The surface covered here belongs to the minor tail protein of a Smoothievirus. It combines a loop rich in charged residues, neighbouring strands that carry acidic and aromatic side chains, and a further loop to one side. The binder is a nanobody, and each chain is numbered sequentially as shown, not by an antibody scheme.

Target sequence: MTAYAQLNHPEVRVDGNYVVPFNDLIGLIPAEVSAGMDLQVRVPRSGLRGLGRVFEIDYYARQLTIDVEWINVEVKA

Starting nanobody: EVQLVESGGGTVQPGGSLRLSCEVSGTISRIDPMGWDRQAPGKQRELVATIFPGGYANYADSVKGRFAISRDKDKNTVYLEMNNLKPEDTAVYYCDVVYRESPGSRSKRSWGQGTQVTVSS

In silico complex, binder last:
């Protein structure tokens, strides 16, 4: 599976959801994304991954919010 | 439903240290991440530190190198060690957790009532 959301700014959240700019979608384009869609989430340089579900898409701001259940993985320095 | 019990706030001189803690209890199948926000008078609430599964931590630039977040692996408890405190760190600090009540349920976010940290000039 090669499609995922790259989470460059895990500190940016709307309630319990994370913000992903359209440019940080990997292996898919914004037209392929819909609310309720499942999408893998990866945090760069950390090994941290999650199972995401798209909550809202803001086409004006060119970003989406995603609800993430973090996967219990080993994190490397 | 969850309950958050914060402690460790207080008044210190510049350069001082404090350790905050937050215990989370209630109906929880999963709780991650855990972290801390703060809000100074007249300012917007800002994220200070967050800890994720496996120990990955993210910090606001203004506190990096001075604050350390940690989590008790056996409990739903998060800590914030605050060192070299500055007047600019004066704020109410809120425990900030994301959790699910059951497998497959939607994530919820909850904040504590806050604990005051005052760094007197």
């Amino acid at each position: 599976m090669t499609a995922y959301a790259q989470l460059n700014h895990p500190e940016v959240r709307v309630d319990g959801n994370y913000v992903v700019p359209f440019n940080d979608l990997i292996g898919l384009i914004p037209a392929e994304v819909s609310a309720g869609m499942d999408l893998q989430v990866r945090v760069p340089r950390s090994g941290l991954r999650g199972l995401g579900r798209v909550f809202e898409i803001d086409y004006y701001a060119r970003q989406l919010t995603i609800d993430v259940e973090w996967i219990n993985v080993e994190v490397k320095a | 439903e969850v309950q958050l019990v914060e402690s460790g706030g207080g008044t210190v001189q510049p350069g001082g240290s404090l350790r905050l803690s937050c215990e989370v209890s209630g109906t929880i199948s999963r709780i991650d991440p855990m972290g801390w926000d703060r809000q100074a008078p007249g300012k917007q609430r800002e994220l200070v530190a967050t800890i994720f599964p496996g120990g990955y931590a993210n910090y606001a630039d203004s506190v990096k190198g001075r604050f350390a977040i940690s989590r008790d692996k056996d409990k739903n408890t998060v800590y914030l060690e605050m060192n070299n405190l500055k007047p600019e760190d004066t704020a109410v600090y809120y425990c900030d957790v994301v959790y699910r009540e059951s497998p497959g349920s939607r994530s919820k976010r909850s904040w504590g009532q806050g604990t005051q940290v005052t760094v007197s000039s």

All structures and binding outcomes below are computed predictions, not measurements. Every replacement is in the nanobody, and each mutant is made from and compared with the working design, the best so far, which is initially the starting sequence.

Does Arg109→Tyr, in CDR3, favour or disfavour binding? It is predicted to disfavour it. Arg109 lies against the target's Asp15 and hydrogen-bonds to its backbone, despite the like charge of the target's Arg13 nearby. The tyrosine mutant has no reliable pose, suggesting that arginine's contacts outweigh that repulsion.

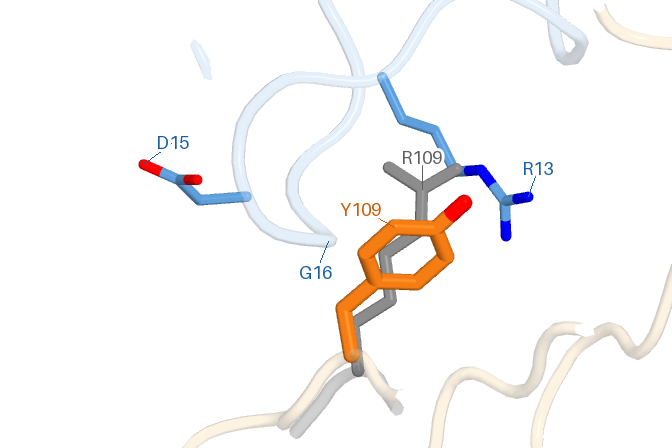
Arg109→Tyr beside target Arg13, Asp15 and Gly16, with the old side chain gray, the new one orange and target residues blue. Throughout, dashed lines are the polar contacts of just the one model drawn; some don't hold up in repeat predictions, and the text doesn't count them.

What does Arg30→Lys, in CDR1, do to affinity? Predicted affinity stays about level, so Arg30 remains. Lysine keeps the salt bridge to the target's Glu69 and the hydrogen bond to its Trp70 backbone, though it packs less against Glu69. Either positive side chain seems to serve.

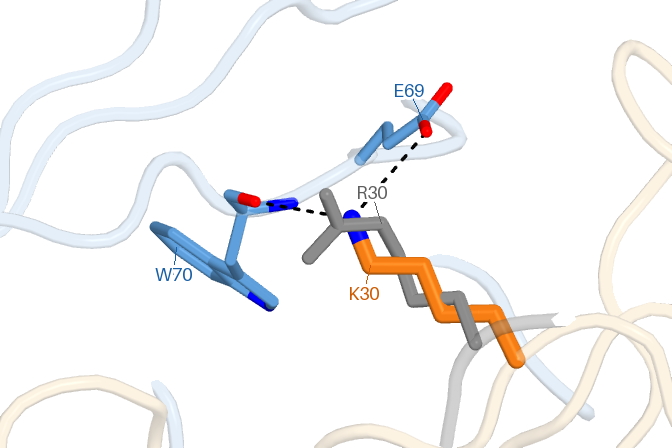
Arg30→Lys with target Glu69 and Trp70.

Claim: Arg100→Leu, in CDR3, makes a better binder. Agree or disagree? Disagree; it is predicted to bind worse. Arg100 forms salt bridges with the target's Asp67 and Glu69. Leucine has no charge to offer this acidic strand, which probably explains why the model cannot place the mutant with confidence.

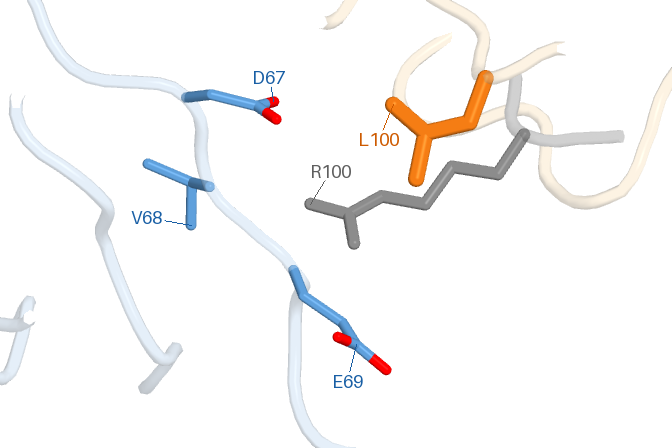
Arg100→Leu with target Asp67, Val68 and Glu69.

Is it correct that Ser107→Arg, in CDR3, outperforms the working design? No, it underperforms in the prediction. Ser107 hydrogen-bonds to the target's Asp67 through both backbone and side chain. Arginine complements that charge, yet no dependable pose emerges, perhaps because so close an approach leaves little room.

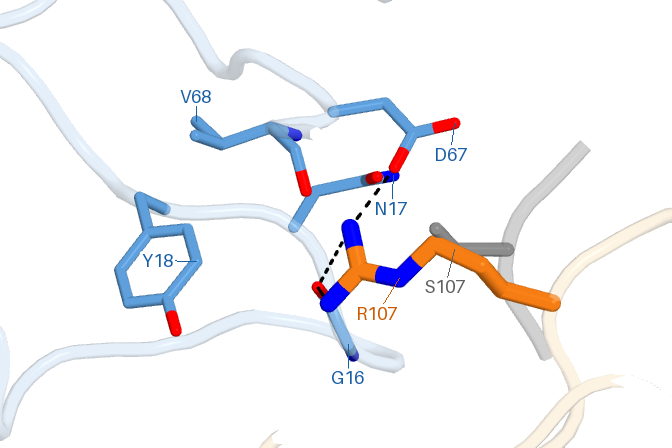
Ser107→Arg with target Gly16, Asn17, Tyr18, Asp67 and Val68.

After Ser107→Thr, does binding go down? Yes, predicted binding falls. Threonine retains a hydroxyl that could meet the target's Asp67, but its placement in the complex is uncertain. Even an added methyl branch may crowd this site.

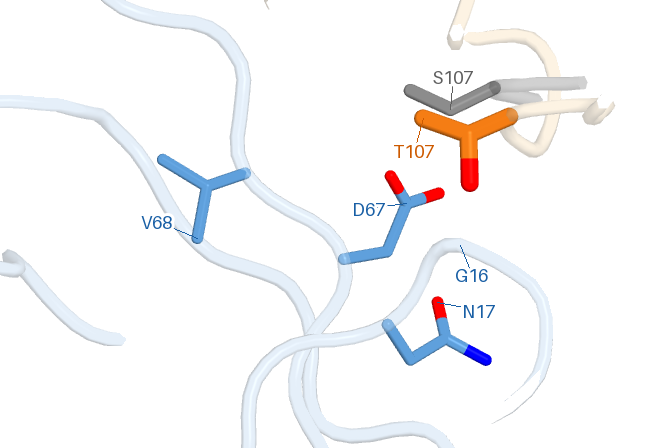
Ser107→Thr with target Gly16, Asn17, Asp67 and Val68.

Is binding better after Phe52→Tyr, in CDR2, or not? Not better; it is modelled as roughly unchanged, and Phe52 stays. Phenylalanine sits among the target's Pro10, Tyr18, Leu48 and Trp70. Tyrosine retains only Leu48 and Trp70, so this largely hydrophobic patch appears to accept the hydroxyl without rewarding it.

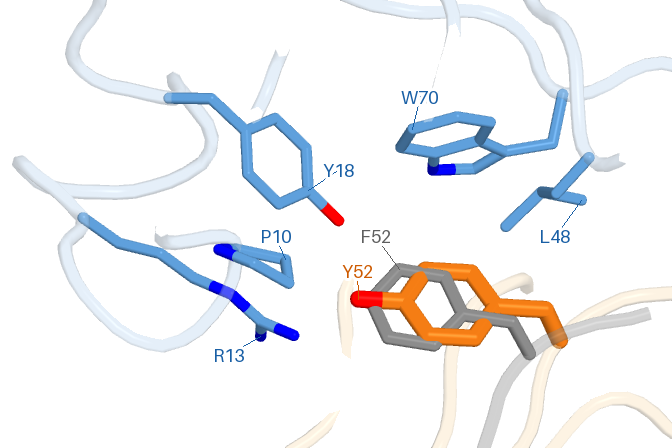
Phe52→Tyr with target Pro10, Arg13, Tyr18, Leu48 and Trp70.

Do Asp32→Val in CDR1, Asn58→Trp in CDR2 and Asp96→Trp in CDR3 together favour binding? They are predicted to disfavour it, and no trustworthy pose results. Asp32 rests on the target's Trp70, Asn58 hydrogen-bonds to its Glu11, and Asp96 forms a salt bridge with its Arg13. Trading polar partners for hydrophobic bulk is a plausible cause, but no single replacement can be blamed.

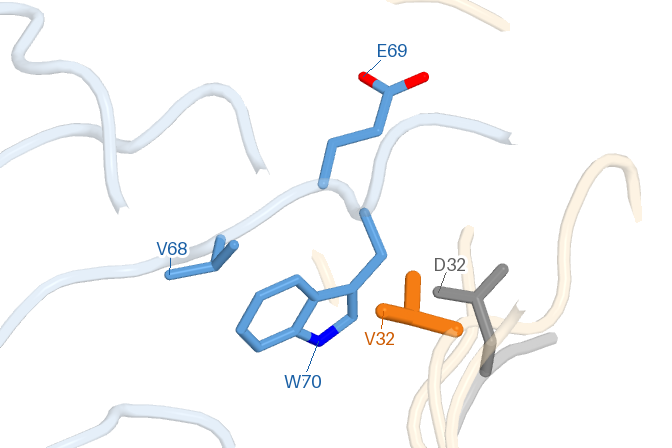
Asp32→Val, laid onto the earlier design's pose, with target Val68, Glu69 and Trp70.

What does Tyr56→Phe, in CDR2, do to affinity? It reduces predicted affinity. Tyr56 lies against the target's Val43 and Ser46, whereas the mutant cannot be placed reliably. Only the hydroxyl is removed, so its reach or polarity may matter, although the contacts show no hydrogen bond to explain the loss.

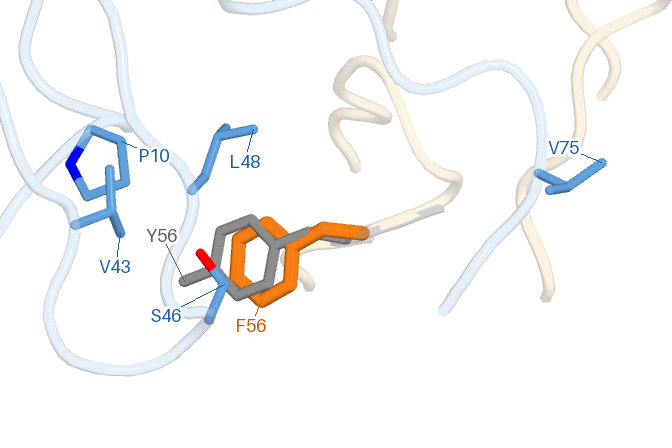
Tyr56→Phe with target Pro10, Val43, Ser46, Leu48 and Val75.

Claim: Ser107→Asp makes a better binder. Agree or disagree? Disagree; computed binding is worse, with no settled pose. Aspartate would put a negative charge where serine hydrogen-bonds to the target's Asp67. Repulsion may contribute, but size is what it shares with arginine and threonine: all are larger than serine.

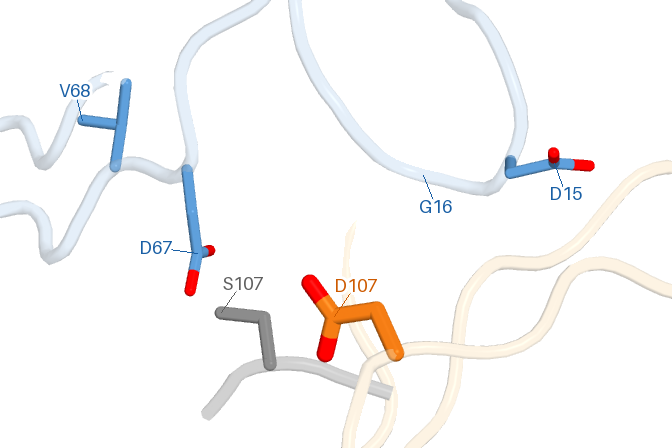
Ser107→Asp with target Asp15, Gly16, Asp67 and Val68.

Is it correct that Val98→Asn, in CDR3, outperforms the working design? Correct, by a large predicted margin, and it becomes the working design. Valine only grazes the target's Arg13 and Gly16. Asparagine packs against both and hydrogen-bonds to Arg13 and the Gly16 backbone, so its amide seems to supply the polar partners this loop lacked. The binder's Pro33 also meets Arg13 and its Arg109 bonds to the Arg13 backbone, while its Tyr56 leaves the target's Val43.

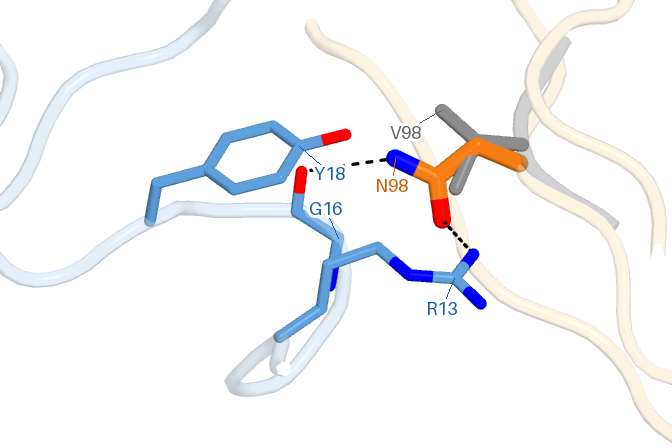
Val98→Asn with target Arg13, Gly16 and Tyr18.

After Phe52→Leu, Asn98→His and the CDR3 replacement Arg106→Leu, does binding go down? Yes, it drops sharply in the prediction, and the pose is uncertain. The mutant gives up the ring against the target's Pro10, Leu48 and Trp70, the amide at its Arg13 and Gly16, and the arginine resting on its Phe55. Any of these could matter.

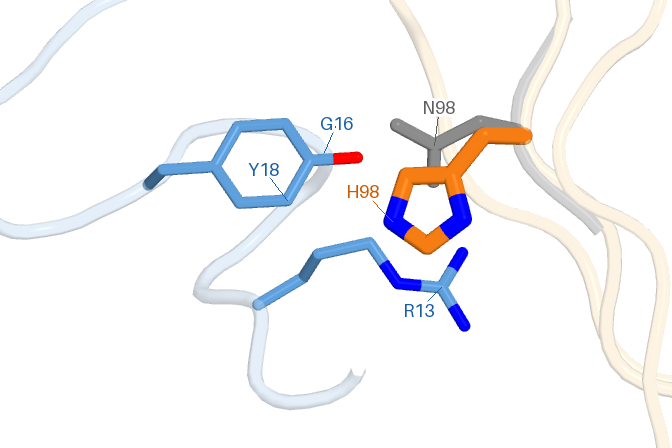
Asn98→His, laid onto the earlier design's pose, with target Arg13, Gly16 and Tyr18.

Is binding better after Tyr56→Met, Asn98→Asp and the CDR3 replacement Ser105→Thr, or not? It is predicted to be far worse, with no credible pose. Methionine removes the ring now lying on the target's Ser46, Leu48 and Val75, while Ser105 hardly reaches its Asp67. Aspartate might attract the target's Arg13 but cannot donate a hydrogen bond as asparagine does. The separate effects remain unknown.

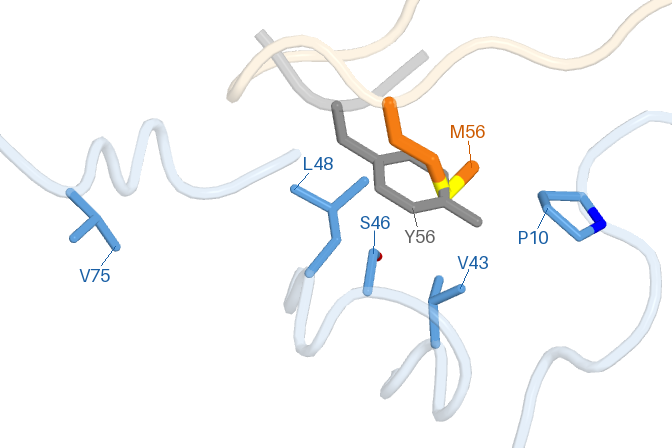
Tyr56→Met with target Pro10, Val43, Ser46, Leu48 and Val75.

Does Pro33→Val, in CDR1, favour or disfavour binding? The model says it disfavours it. Proline packs against the target's Arg13, while valine merely brushes Arg13, Tyr18 and Trp70. Despite gains elsewhere, the binder's Arg30 loses its bond to the Trp70 backbone and its Asn98 loses packing on the target's Gly16. Proline's compact, rigid ring may help seat the loop.

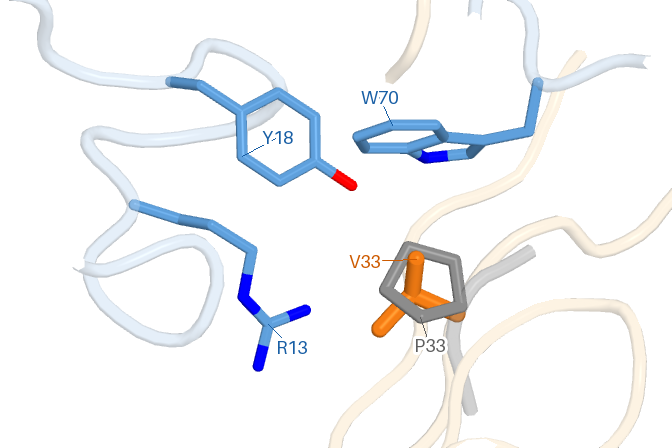
Pro33→Val with target Arg13, Tyr18 and Trp70.

What does Asp32→Glu do to affinity? It leaves predicted affinity about the same and is not kept. The longer glutamate still rests on the target's Trp70 and adds a hydrogen bond to its backbone. An extra bond in a model need not bring a gain.

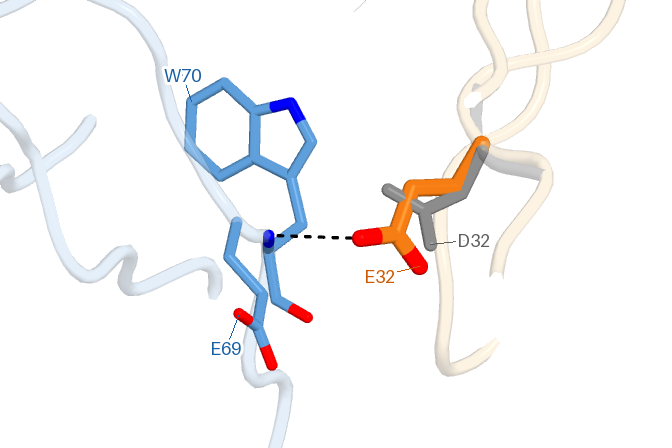
Asp32→Glu with target Glu69 and Trp70.

Claim: Pro33→Arg makes a better binder. Agree or disagree? Disagree; it is expected to bind far worse, and its pose is unresolved. As with valine, proline's rigidity is lost, and now a long positive side chain would also confront the target's Arg13.

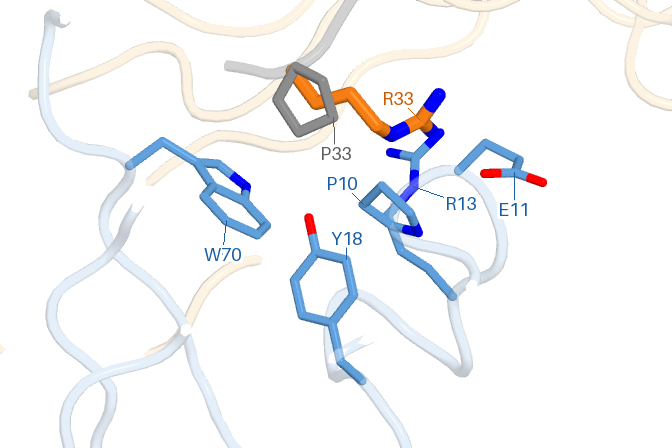
Pro33→Arg, laid onto the earlier design's pose, with target Pro10, Glu11, Arg13, Tyr18 and Trp70.

Is it correct that Ser105→Asn outperforms the working design? No, the two are predicted to be on par, and Ser105 stays. Both side chains scarcely reach the target's Asp67, so this position probably contributes little.

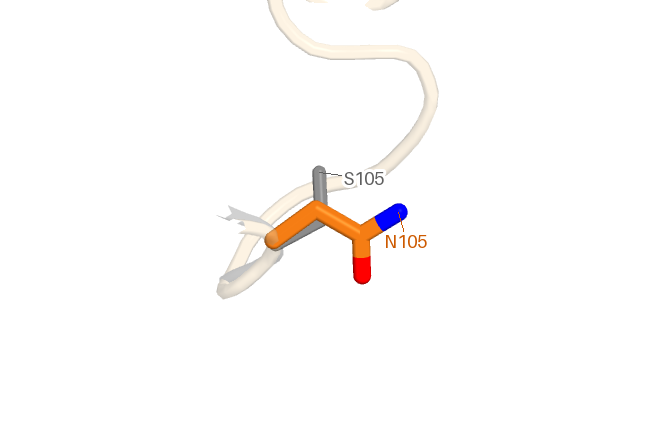
Ser105→Asn, with no target residue close enough to be drawn.

After Phe52→His, Asn98→Glu and Ser107→Leu, does binding go down? Yes, computed binding falls steeply, without a convincing pose. Histidine brings polarity to the target's Leu48 and Trp70, glutamate replaces the amide at its Arg13 and Gly16, and leucine adds bulk beside its Asp67. Each is a plausible liability, but none is isolated.

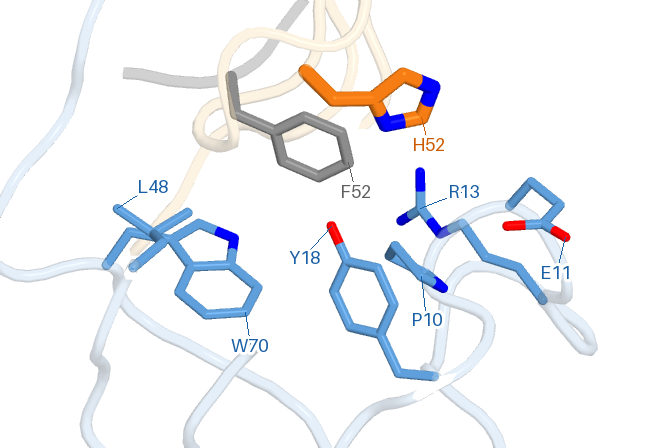
Phe52→His with target Pro10, Glu11, Arg13, Tyr18, Leu48 and Trp70.

Is binding better after Tyr56→Trp, or not? Better, by prediction, and this becomes the working design. Tyrosine contacts the target's Ser46, Leu48 and Val75; tryptophan keeps Ser46 and turns to Pro10 and Arg45. Given the phenylalanine result, a broad ring with a polar group seems to suit this site. Among other shifts, the binder's Asn58 gains a hydrogen bond to Arg45, and its Arg100 exchanges the salt bridge with the target's Glu69 for a bond to the Val68 backbone.

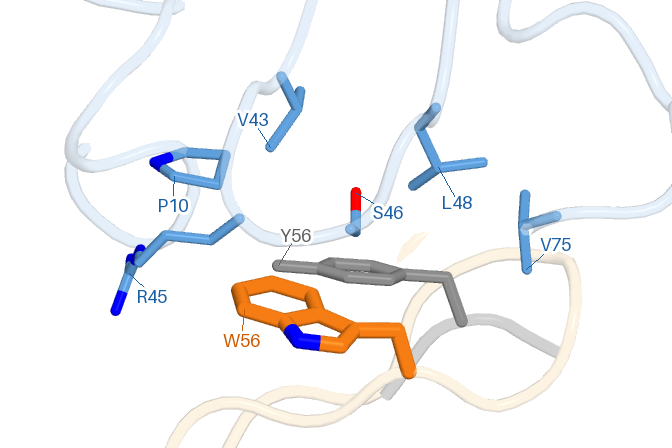
Tyr56→Trp with target Pro10, Val43, Arg45, Ser46, Leu48 and Val75.

Do Arg30→Lys, Asn58→Thr and Ser107→Ala together favour binding? They are predicted to favour it, and all are kept. Lysine preserves the links to the target's Glu69 and Trp70. Threonine stays against its Glu11 but drops the bond to Arg45. Alanine keeps the packing on its Gly16 and the backbone bond to Asp67, suggesting that smallness matters more here than a hydroxyl. The binder's Leu47, Trp56 and Asn98 gain packing on the target's Val12, Val43 and Gly16, respectively. Lysine alone made little difference earlier, but the credit cannot be assigned to any one replacement.

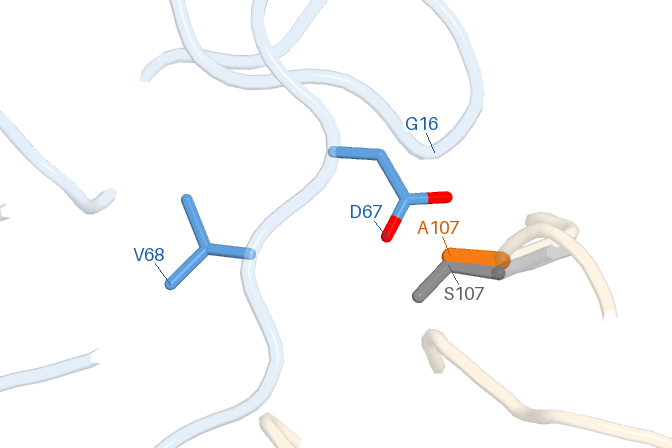
Ser107→Ala with target Gly16, Asp67 and Val68.

This last mutant is the best overall, carrying Arg30→Lys, Tyr56→Trp, Asn58→Thr, Val98→Asn and Ser107→Ala. Its interface is modelled with confidence, and it is predicted to bind far better than the start.

Final nanobody: EVQLVESGGGTVQPGGSLRLSCEVSGTISKIDPMGWDRQAPGKQRELVATIFPGGWATYADSVKGRFAISRDKDKNTVYLEMNNLKPEDTAVYYCDVNYRESPGSRAKRSWGQGTQVTVSS

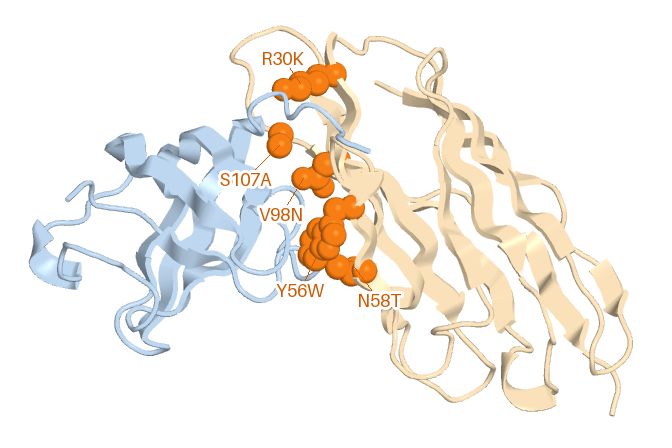
The final complex, with the target pale blue, the binder pale orange and side chains that differ from the start as orange spheres.

Along the target's loop from Arg13 to Gly16, the predictions favour a neutral amide at binder position 98, supported by the binder's Pro33, Asp96 and Arg109. Opposite the target's acidic Asp67 and Glu69, they favour the binder's Arg100, lysine or arginine at 30, and a very small residue at 107. The target's patch around Leu48 and Trp70 suits phenylalanine or tyrosine at binder position 52, and its Pro10, Val43, Arg45 and Ser46 suit tryptophan at 56.

They argue against anything larger than serine at binder position 107, leucine at 100, tyrosine at 109, phenylalanine at 56, and valine or arginine at 33. Histidine and acidic residues at 98 are also doubtful, though they appear only alongside other replacements.